Nanobody design against a Burkholderiaceae DUF1488 protein

This site on the DUF1488 domain-containing protein from Burkholderiaceae posed a mixed chemical problem. A helix displayed acidic and basic side chains around small alanines and a tyrosine, beside a strand carrying hydrophobic residues. A binder had to cover the nonpolar surface while accommodating the charges around it.

Target sequence: MRENIQKLYQARIHTFTPECVELQDGTFHFHLRHAVEGTLPSADKLYDIGIFSTSQEGHEAALAYGDKYIAEHKFGI

Starting nanobody: DVQLVESGGGVVQPGGSLRLSCVASGYTSSILEMGWYRQAPGKEREKVAHITAFGRIVYADSAKGRFTISRDESKNTVYLQMNSLRPEDTAAYYCRALSDIGMRFYWGQGTLVTVSS

Modelled complex:
């Protein structure tokens, strides 16, 4: 399973990293962190992915979201 | 909502081949990923392969080199070509789709594959 997605765009590396917090009921709330090389962490964007019964499912969903995000924003034009 | 219907299961001798199909209907433009899972009697369900909406493919180790996942031009149908089948591939095979509406997984009802001499 990939740890993140990296995409070179306009001479900067964009990194999309799944992150989760385990909730009290044992489910996992996932976000996808979007960082741009050379920017401060405070500039990172967080995309809300959702809540999943397993961390494996949430991670997979976050990466699938990231792949779609990259395609829709035409990274690499 | 997304609905998934599998077909193509059956009985085959060891070393044989089968091609599974999964047809998605409903809000299919929302699908981020489709894949195949299997469950043998007494075992937990396990991934076989998946393909994302943009063509990224992942295989489980047990499937590499023998199974090929693909999809049609409409992207509403996903296939699993299974070659060099072994008795341990005997299982119910399930299609799964991830939809970006609610970020939910949808499951088909499965198709049975039996590999026996």
């Amino acid at each position: 399973m990939r740890e993140n997605i990296q995409k070179l765009y306009q001479a900067r590396i964009h990194t999309f990293t799944p992150e989760c917090v385990e909730l009290q009921d044992g489910t996992f709330h996932f976000h996808l962190r979007h960082a741009v090389e050379g920017t401060l962490p405070s500039a990172d964007k967080l995309y809300d992915i959702g809540i999943f019964s397993t961390s494996q499912e949430g991670h997979e969903a976050a990466l699938a979201y990231g792949d779609k995000y990259i395609a829709e924003h035409k990274f690499g034009i | 909502d997304v609905q998934l219907v599998e077909s193509g299961g059956g009985v085959v001798q060891p070393g044989g081949s089968l091609r599974l199909s999964c047809v998605a209907s409903g809000y299919t433009s929302s699908i981020l990923e489709m894949g195949w899972y299997r469950q043998a009697p007494g075992k937990e369900r396990e991934k076989v392969a998946h393909i994302t909406a943009f063509g990224r493919i992942v295989y489980a180790d047990s499937a590499k080199g023998r199974f090929t996942i693909s999809r049609d031009e409409s992207k509403n149908t996903v296939y699993l070509q299974m070659n060099s089948l072994r008795p341990e591939d005997t299982a119910a095979y399930y299609c799964r789709a991830l939809s970006d509406i609610g970020m939910r997984f949808y499951w088909g009802q499965g198709t049975l594959v039996t590999v026996s001499s």

All structures and binding outcomes here were predicted, with no experimental measurements behind them. Numbering is sequential along each chain. Every mutation was made in the binder, and each variant was compared with the template, the best design up to that point.

The short version for p.Glu33Asp: likely worse binding. In CDR1, Glu33 had packed against target Glu60 despite their like charges. Aspartate kept the charge with less reach, perhaps preserving the repulsion at the expense of packing, but the variant could not be placed reliably.

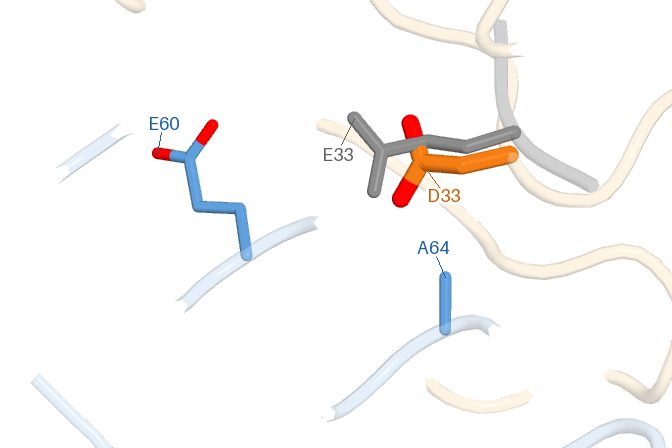
The p.Glu33Asp mutation near target Glu60 and Ala64, with the old side chain gray, the new one orange and target residues blue. These views use one predicted model apiece and draw its polar contacts as dashes; the discussion ignores those that don't recur across predictions.

Consider p.Arg96Ile, in CDR3: predicted affinity fell. Arginine had formed salt bridges with target Glu57 and Glu60, which isoleucine could not replace. No dependable model emerged, though this acidic patch plausibly needed a positive partner.

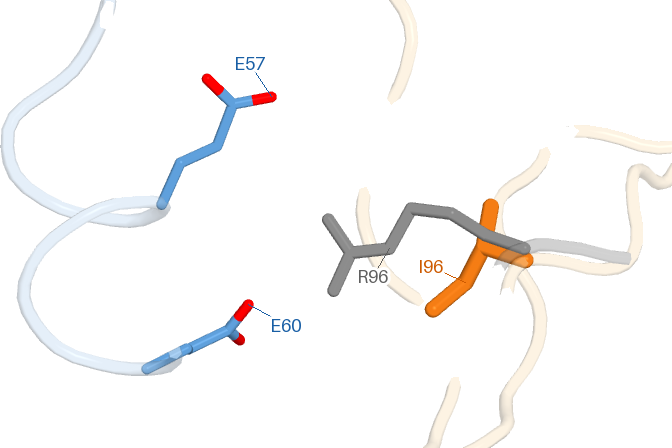
The p.Arg96Ile mutation near target Glu57 and Glu60.

Following p.Leu98Tyr, the complex showed greatly improved predicted binding. In CDR3, leucine had touched only target Ala61. Tyrosine kept that contact, packed against target Phe52 and hydrogen-bonded to the backbone of target Ile49, apparently tying helix and strand together. Binder Met103 also exchanged its contact with target Ala61 for ones with Asp48 and Gly50. This variant became the template.

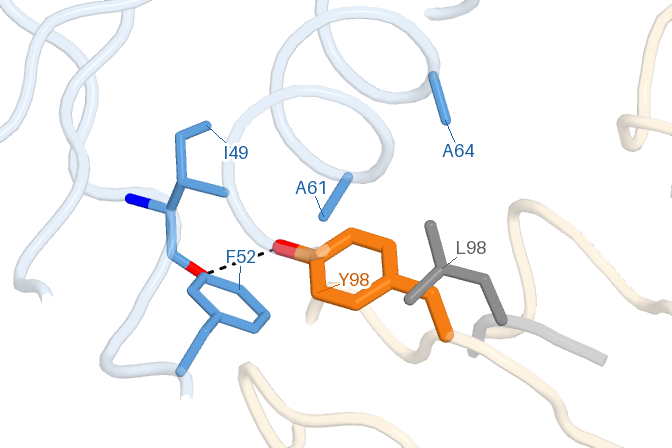
The p.Leu98Tyr mutation near target Ile49, Phe52, Ala61 and Ala64.

With p.Glu33Ile, the complex was expected to form more readily. Isoleucine still packed against target Glu60 and added contact with Ala64. Removing a like charge while covering a small nonpolar residue probably explained the gain. The mutation joined Tyr98 in the template.

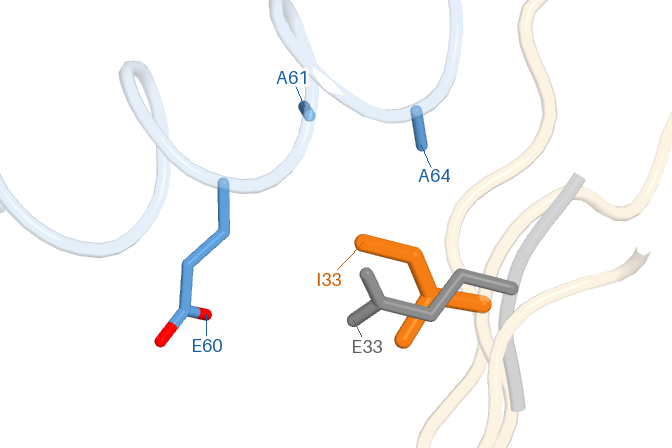
The p.Glu33Ile mutation near target Glu60, Ala61 and Ala64.

For p.Met103His, the forecast was much worse binding. This CDR3 methionine had lain along target Asp48, Ile49 and Gly50. A rigid, polar ring may have followed that strand less well than a flexible chain, though the variant's position on the target was uncertain.

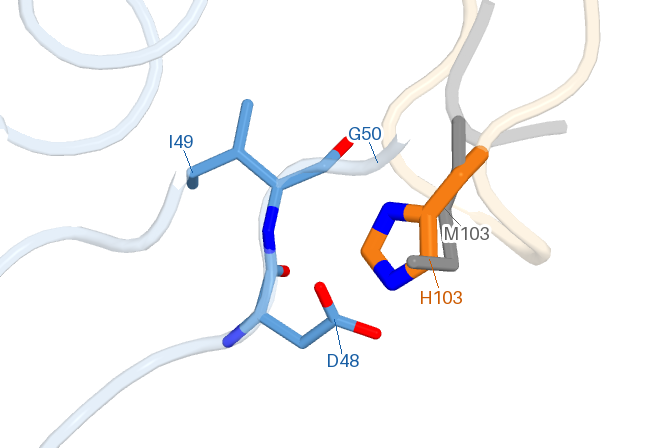
The p.Met103His mutation near target Asp48, Ile49 and Gly50.

Next came p.Ser30Gly, which left predicted affinity about the same. The CDR1 serine had only grazed target Lys68, and glycine made no consistent contact, suggesting that this side chain contributed little. The template kept serine.

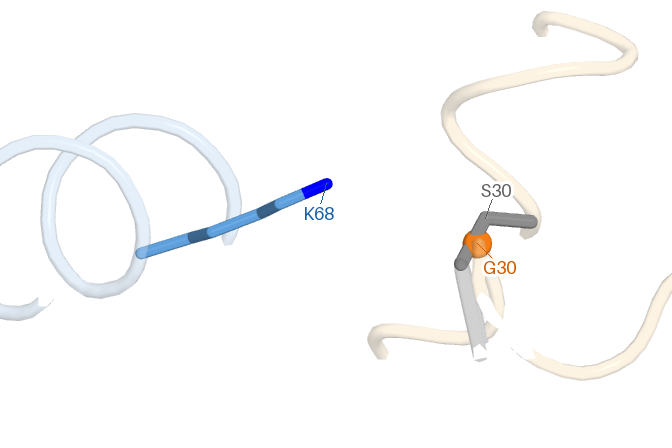
The p.Ser30Gly mutation near target Lys68.

After p.Phe105Leu, modelled binding was severely impaired. In CDR3, phenylalanine had packed against target Phe52 and Glu57, and leucine still touched both. The contacts alone did not explain the loss, although a broad aromatic face may have fitted more closely.

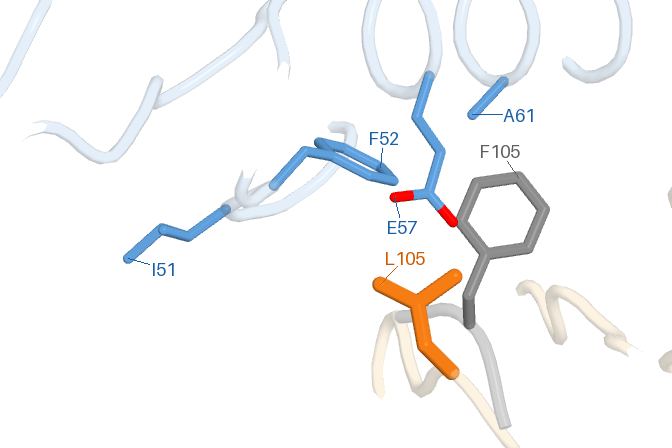
The p.Phe105Leu mutation near target Ile51, Phe52, Glu57 and Ala61.

A binder carrying p.Asp100Thr was predicted to associate far less readily. Threonine preserved this CDR3 position's packing against target Tyr65 but gave up the salt bridge to Lys68. Binder Arg56 also lost its salt bridge with target Asp67, and binder Met103 lost part of its strand contact. The charge pair may have steadied the wider interface.

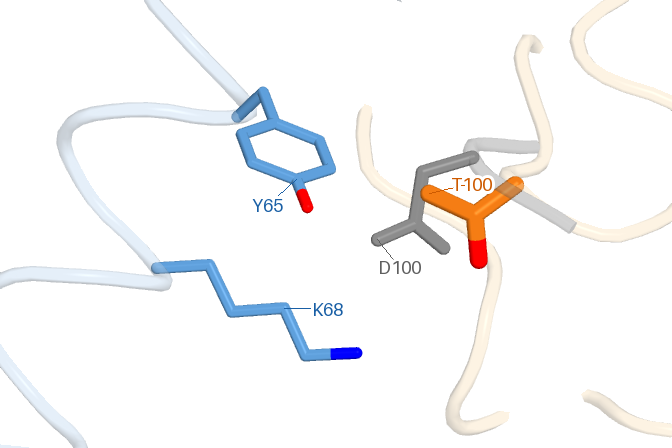
The p.Asp100Thr mutation near target Tyr65 and Lys68.

In brief, p.Leu32Ser gave much worse predicted binding. In CDR1, leucine had rested against target Ala64, Tyr65 and Lys68. Small, polar serine would probably leave that surface poorly covered, but there was no trustworthy model to confirm it.

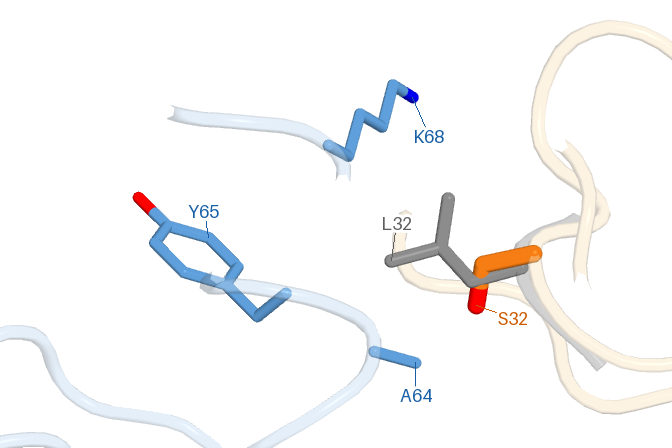
The p.Leu32Ser mutation near target Ala64, Tyr65 and Lys68.

Take the reversion p.Tyr98Leu: computed affinity dropped sharply. Leucine retained target Ala61 but lost both the Phe52 packing and the hydrogen bond to Ile49. Binder Met103 again lost touch with target Asp48 and Gly50, suggesting that tyrosine helped seat CDR3 along the strand.

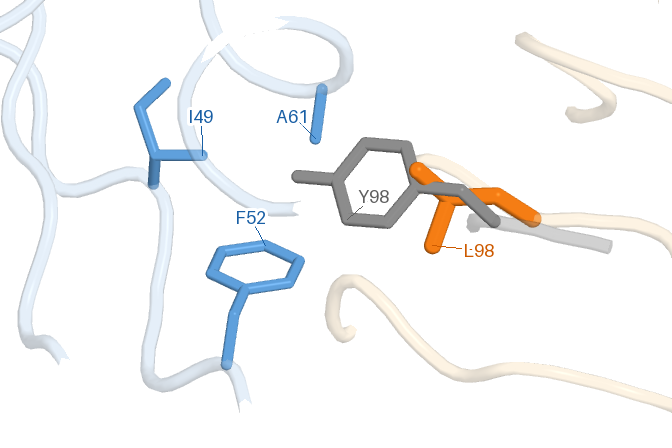
The p.Tyr98Leu mutation near target Ile49, Phe52 and Ala61.

Following p.Tyr98Phe, predicted binding was also greatly impaired. Phenylalanine kept the ring but lacked the hydroxyl available to bond with the backbone of target Ile49. That pointed to the hydrogen bond as important, although this complex could not be modelled with confidence.

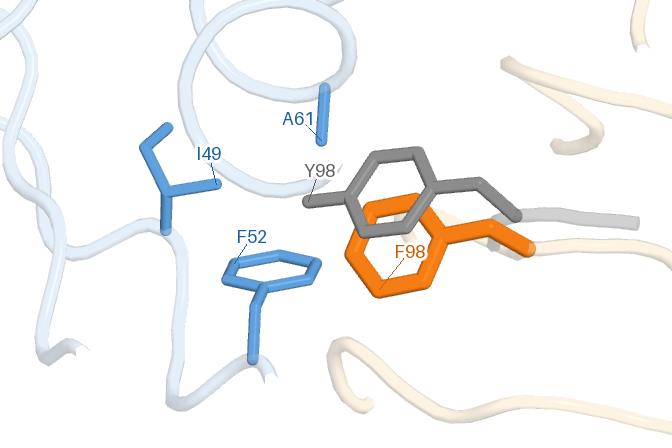
The p.Tyr98Phe mutation near target Ile49, Phe52 and Ala61.

With p.Ile33Phe, the complex was expected to form far less readily. Isoleucine had fitted against target Glu60 and Ala64, where a phenyl ring may have been too bulky. No reliable arrangement was found, but hydrophobicity alone seemed insufficient here.

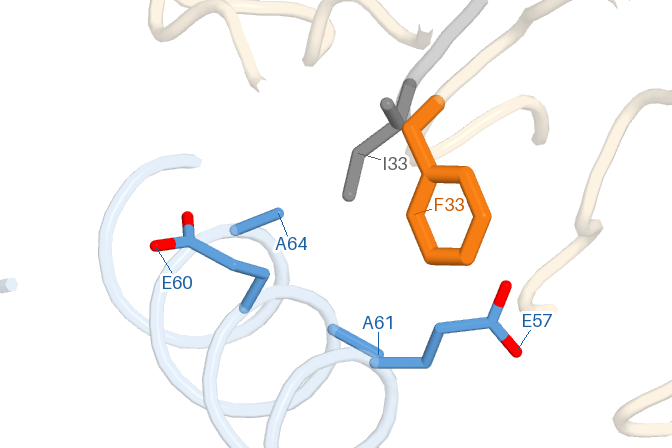
The p.Ile33Phe mutation near target Glu57, Glu60, Ala61 and Ala64.

The short version for p.Phe105Glu: likely much worse binding. The packing against target Phe52 and Glu57 disappeared, and glutamate found no stable partner, plausibly repelled by Glu57. Binder Tyr37 and Lys47 gained polar contacts with target Glu57, evidently without compensating.

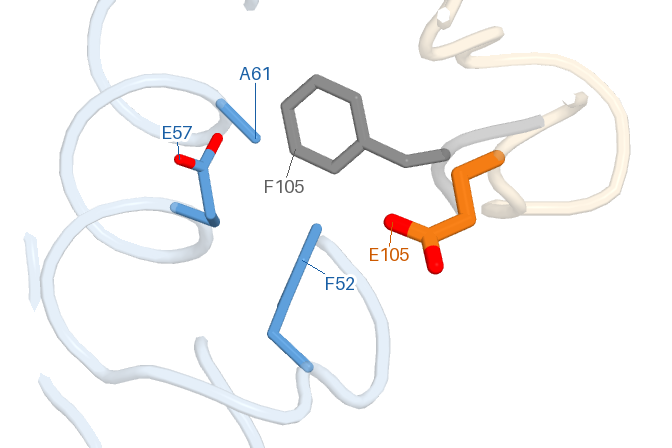
The p.Phe105Glu mutation near target Phe52, Glu57 and Ala61.

Consider p.Arg96Lys: predicted affinity rose. In this template, arginine formed a salt bridge with target Glu57 but no longer with Glu60, and lysine made the same bridge. The positive charge was preserved, but the contacts did not reveal why lysine did better. Lys96 was carried forward with Ile33 and Tyr98.

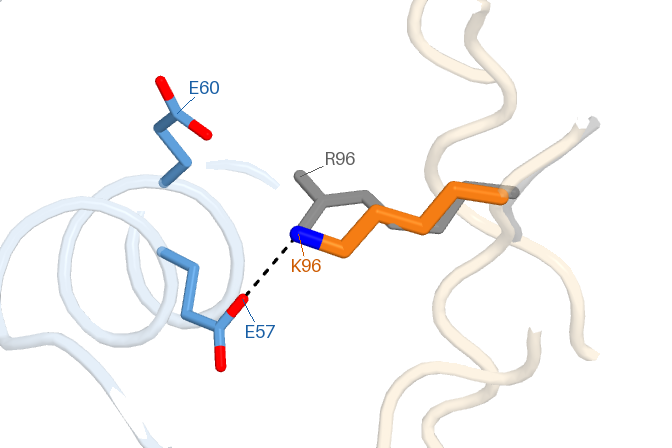
The p.Arg96Lys mutation near target Glu57 and Glu60.

After p.Phe105Ile, the complex showed much weaker modelled binding. Isoleucine replaced the ring lying against target Phe52 and Glu57, and the binder could not be confidently positioned. As with leucine, an aliphatic side chain seemed a poor substitute for the flat aromatic surface.

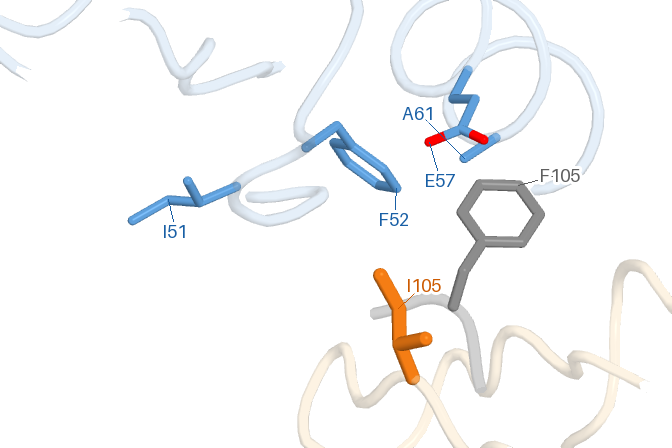
The p.Phe105Ile mutation near target Ile51, Phe52, Glu57 and Ala61.

When p.Tyr98Leu was made in the Lys96 template, the complex was again predicted to form far less readily. Leucine touched only target Ala61, abandoning Ile49 and Phe52. This time binder Leu32 and Asp100 also lost contact with target Tyr65, suggesting that the effect spread to both loops.

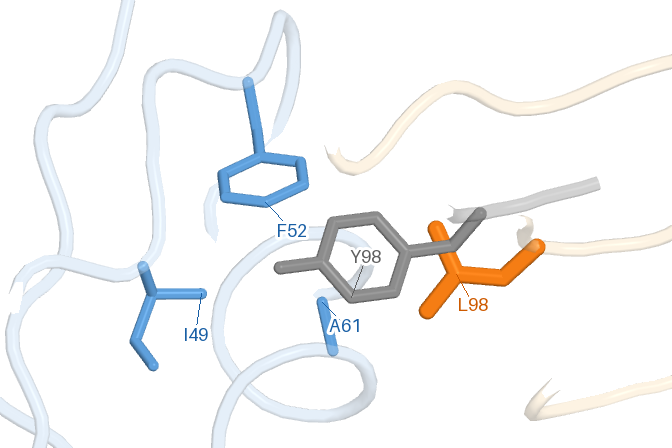
The p.Tyr98Leu mutation in the Lys96 template, near target Ile49, Phe52 and Ala61.

For p.Leu32Phe, the prediction was much worse binding. The larger ring may have crowded the space leucine occupied against target Ala64, Tyr65 and Lys68, though the binding geometry was unresolved. Together with the serine result, this suggested a narrow size preference.

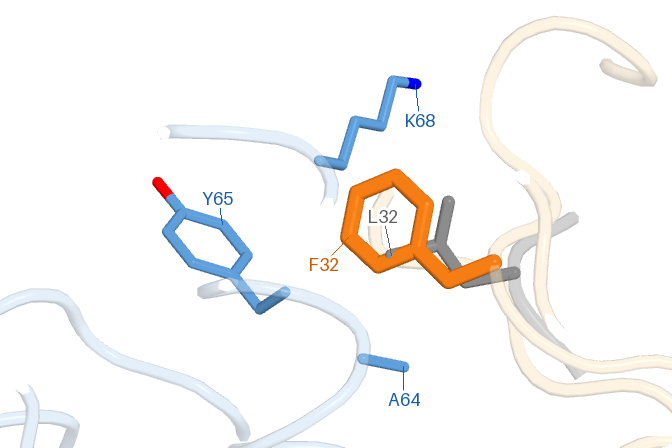
The p.Leu32Phe mutation near target Ala64, Tyr65 and Lys68.

Take p.Met103Phe: computed affinity was greatly lowered. Phenylalanine kept contact with target Asp48 and Ile49 but not Gly50. Some contacts formed elsewhere, but binder Lys47 lost its salt bridge to target Glu60, and binder Ile33 and Phe105 lost target Ala64 and Glu57, respectively. Like histidine, this ring may have been too rigid to follow the strand.

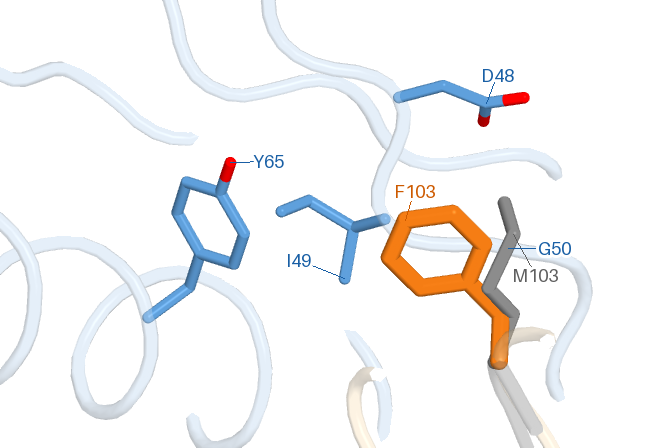
The p.Met103Phe mutation near target Asp48, Ile49, Gly50 and Tyr65.

Following p.Tyr98Val, predicted binding was severely impaired. Valine had neither a hydroxyl for the backbone of target Ile49 nor, presumably, the reach to span Phe52 and Ala61. No convincing model of the complex was obtained.

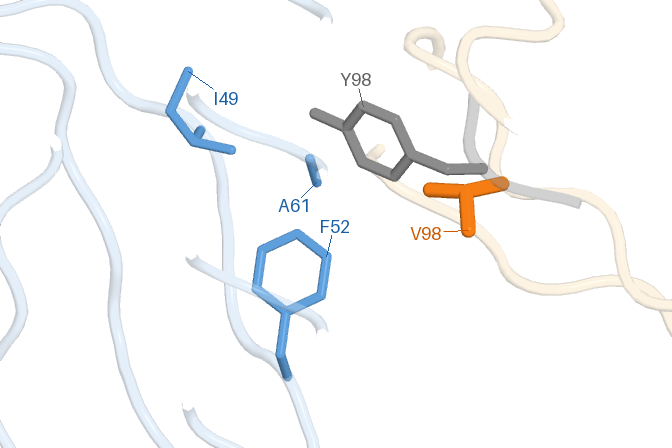
The p.Tyr98Val mutation near target Ile49, Phe52 and Ala61.

The best design overall was p.Glu33Ile + p.Arg96Lys + p.Leu98Tyr. It was predicted to bind far better than the starting nanobody, and its interface was modelled with confidence.

Final sequence: DVQLVESGGGVVQPGGSLRLSCVASGYTSSILIMGWYRQAPGKEREKVAHITAFGRIVYADSAKGRFTISRDESKNTVYLQMNSLRPEDTAAYYCKAYSDIGMRFYWGQGTLVTVSS

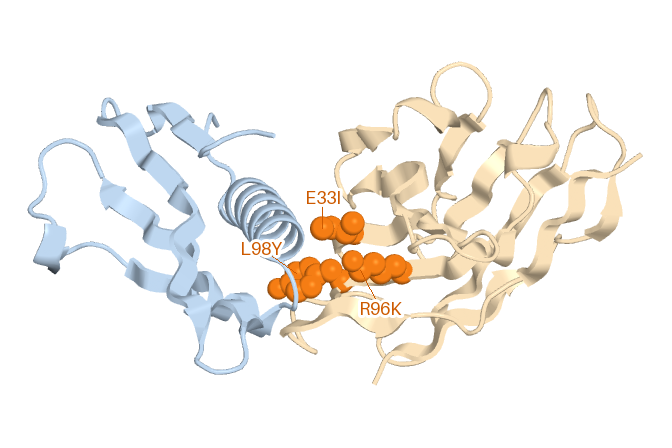
The whole final complex, with the target pale blue, the binder pale orange and the side chains that differ from the start as orange spheres.

The predictions favored a binder that engaged both the helix and the strand, chiefly through CDR3. Tyrosine at binder position 98 gave the largest gain, packing against target Phe52 and Ala61 while hydrogen-bonding to the Ile49 backbone. Around it, the preferred residues were a flexible methionine at 103 along the strand and an aromatic phenylalanine at 105 against target Phe52. In CDR1, medium-sized aliphatic side chains, Leu32 and Ile33, best suited the helix around target Ala64.

The models also favored complementary charges: lysine at binder position 96 for target Glu57, and aspartate at 100 for target Lys68. Binder Lys47, His50, Phe54 and Arg56 also contacted the helix but were never varied, while position 30 tolerated glycine. The predictions argued against acidic residues at 33 or 105, rings at 32, 33 or 103, serine at 32, aliphatic replacements at 98 or 105, and removing the charge at 96 or 100 or the hydroxyl at 98.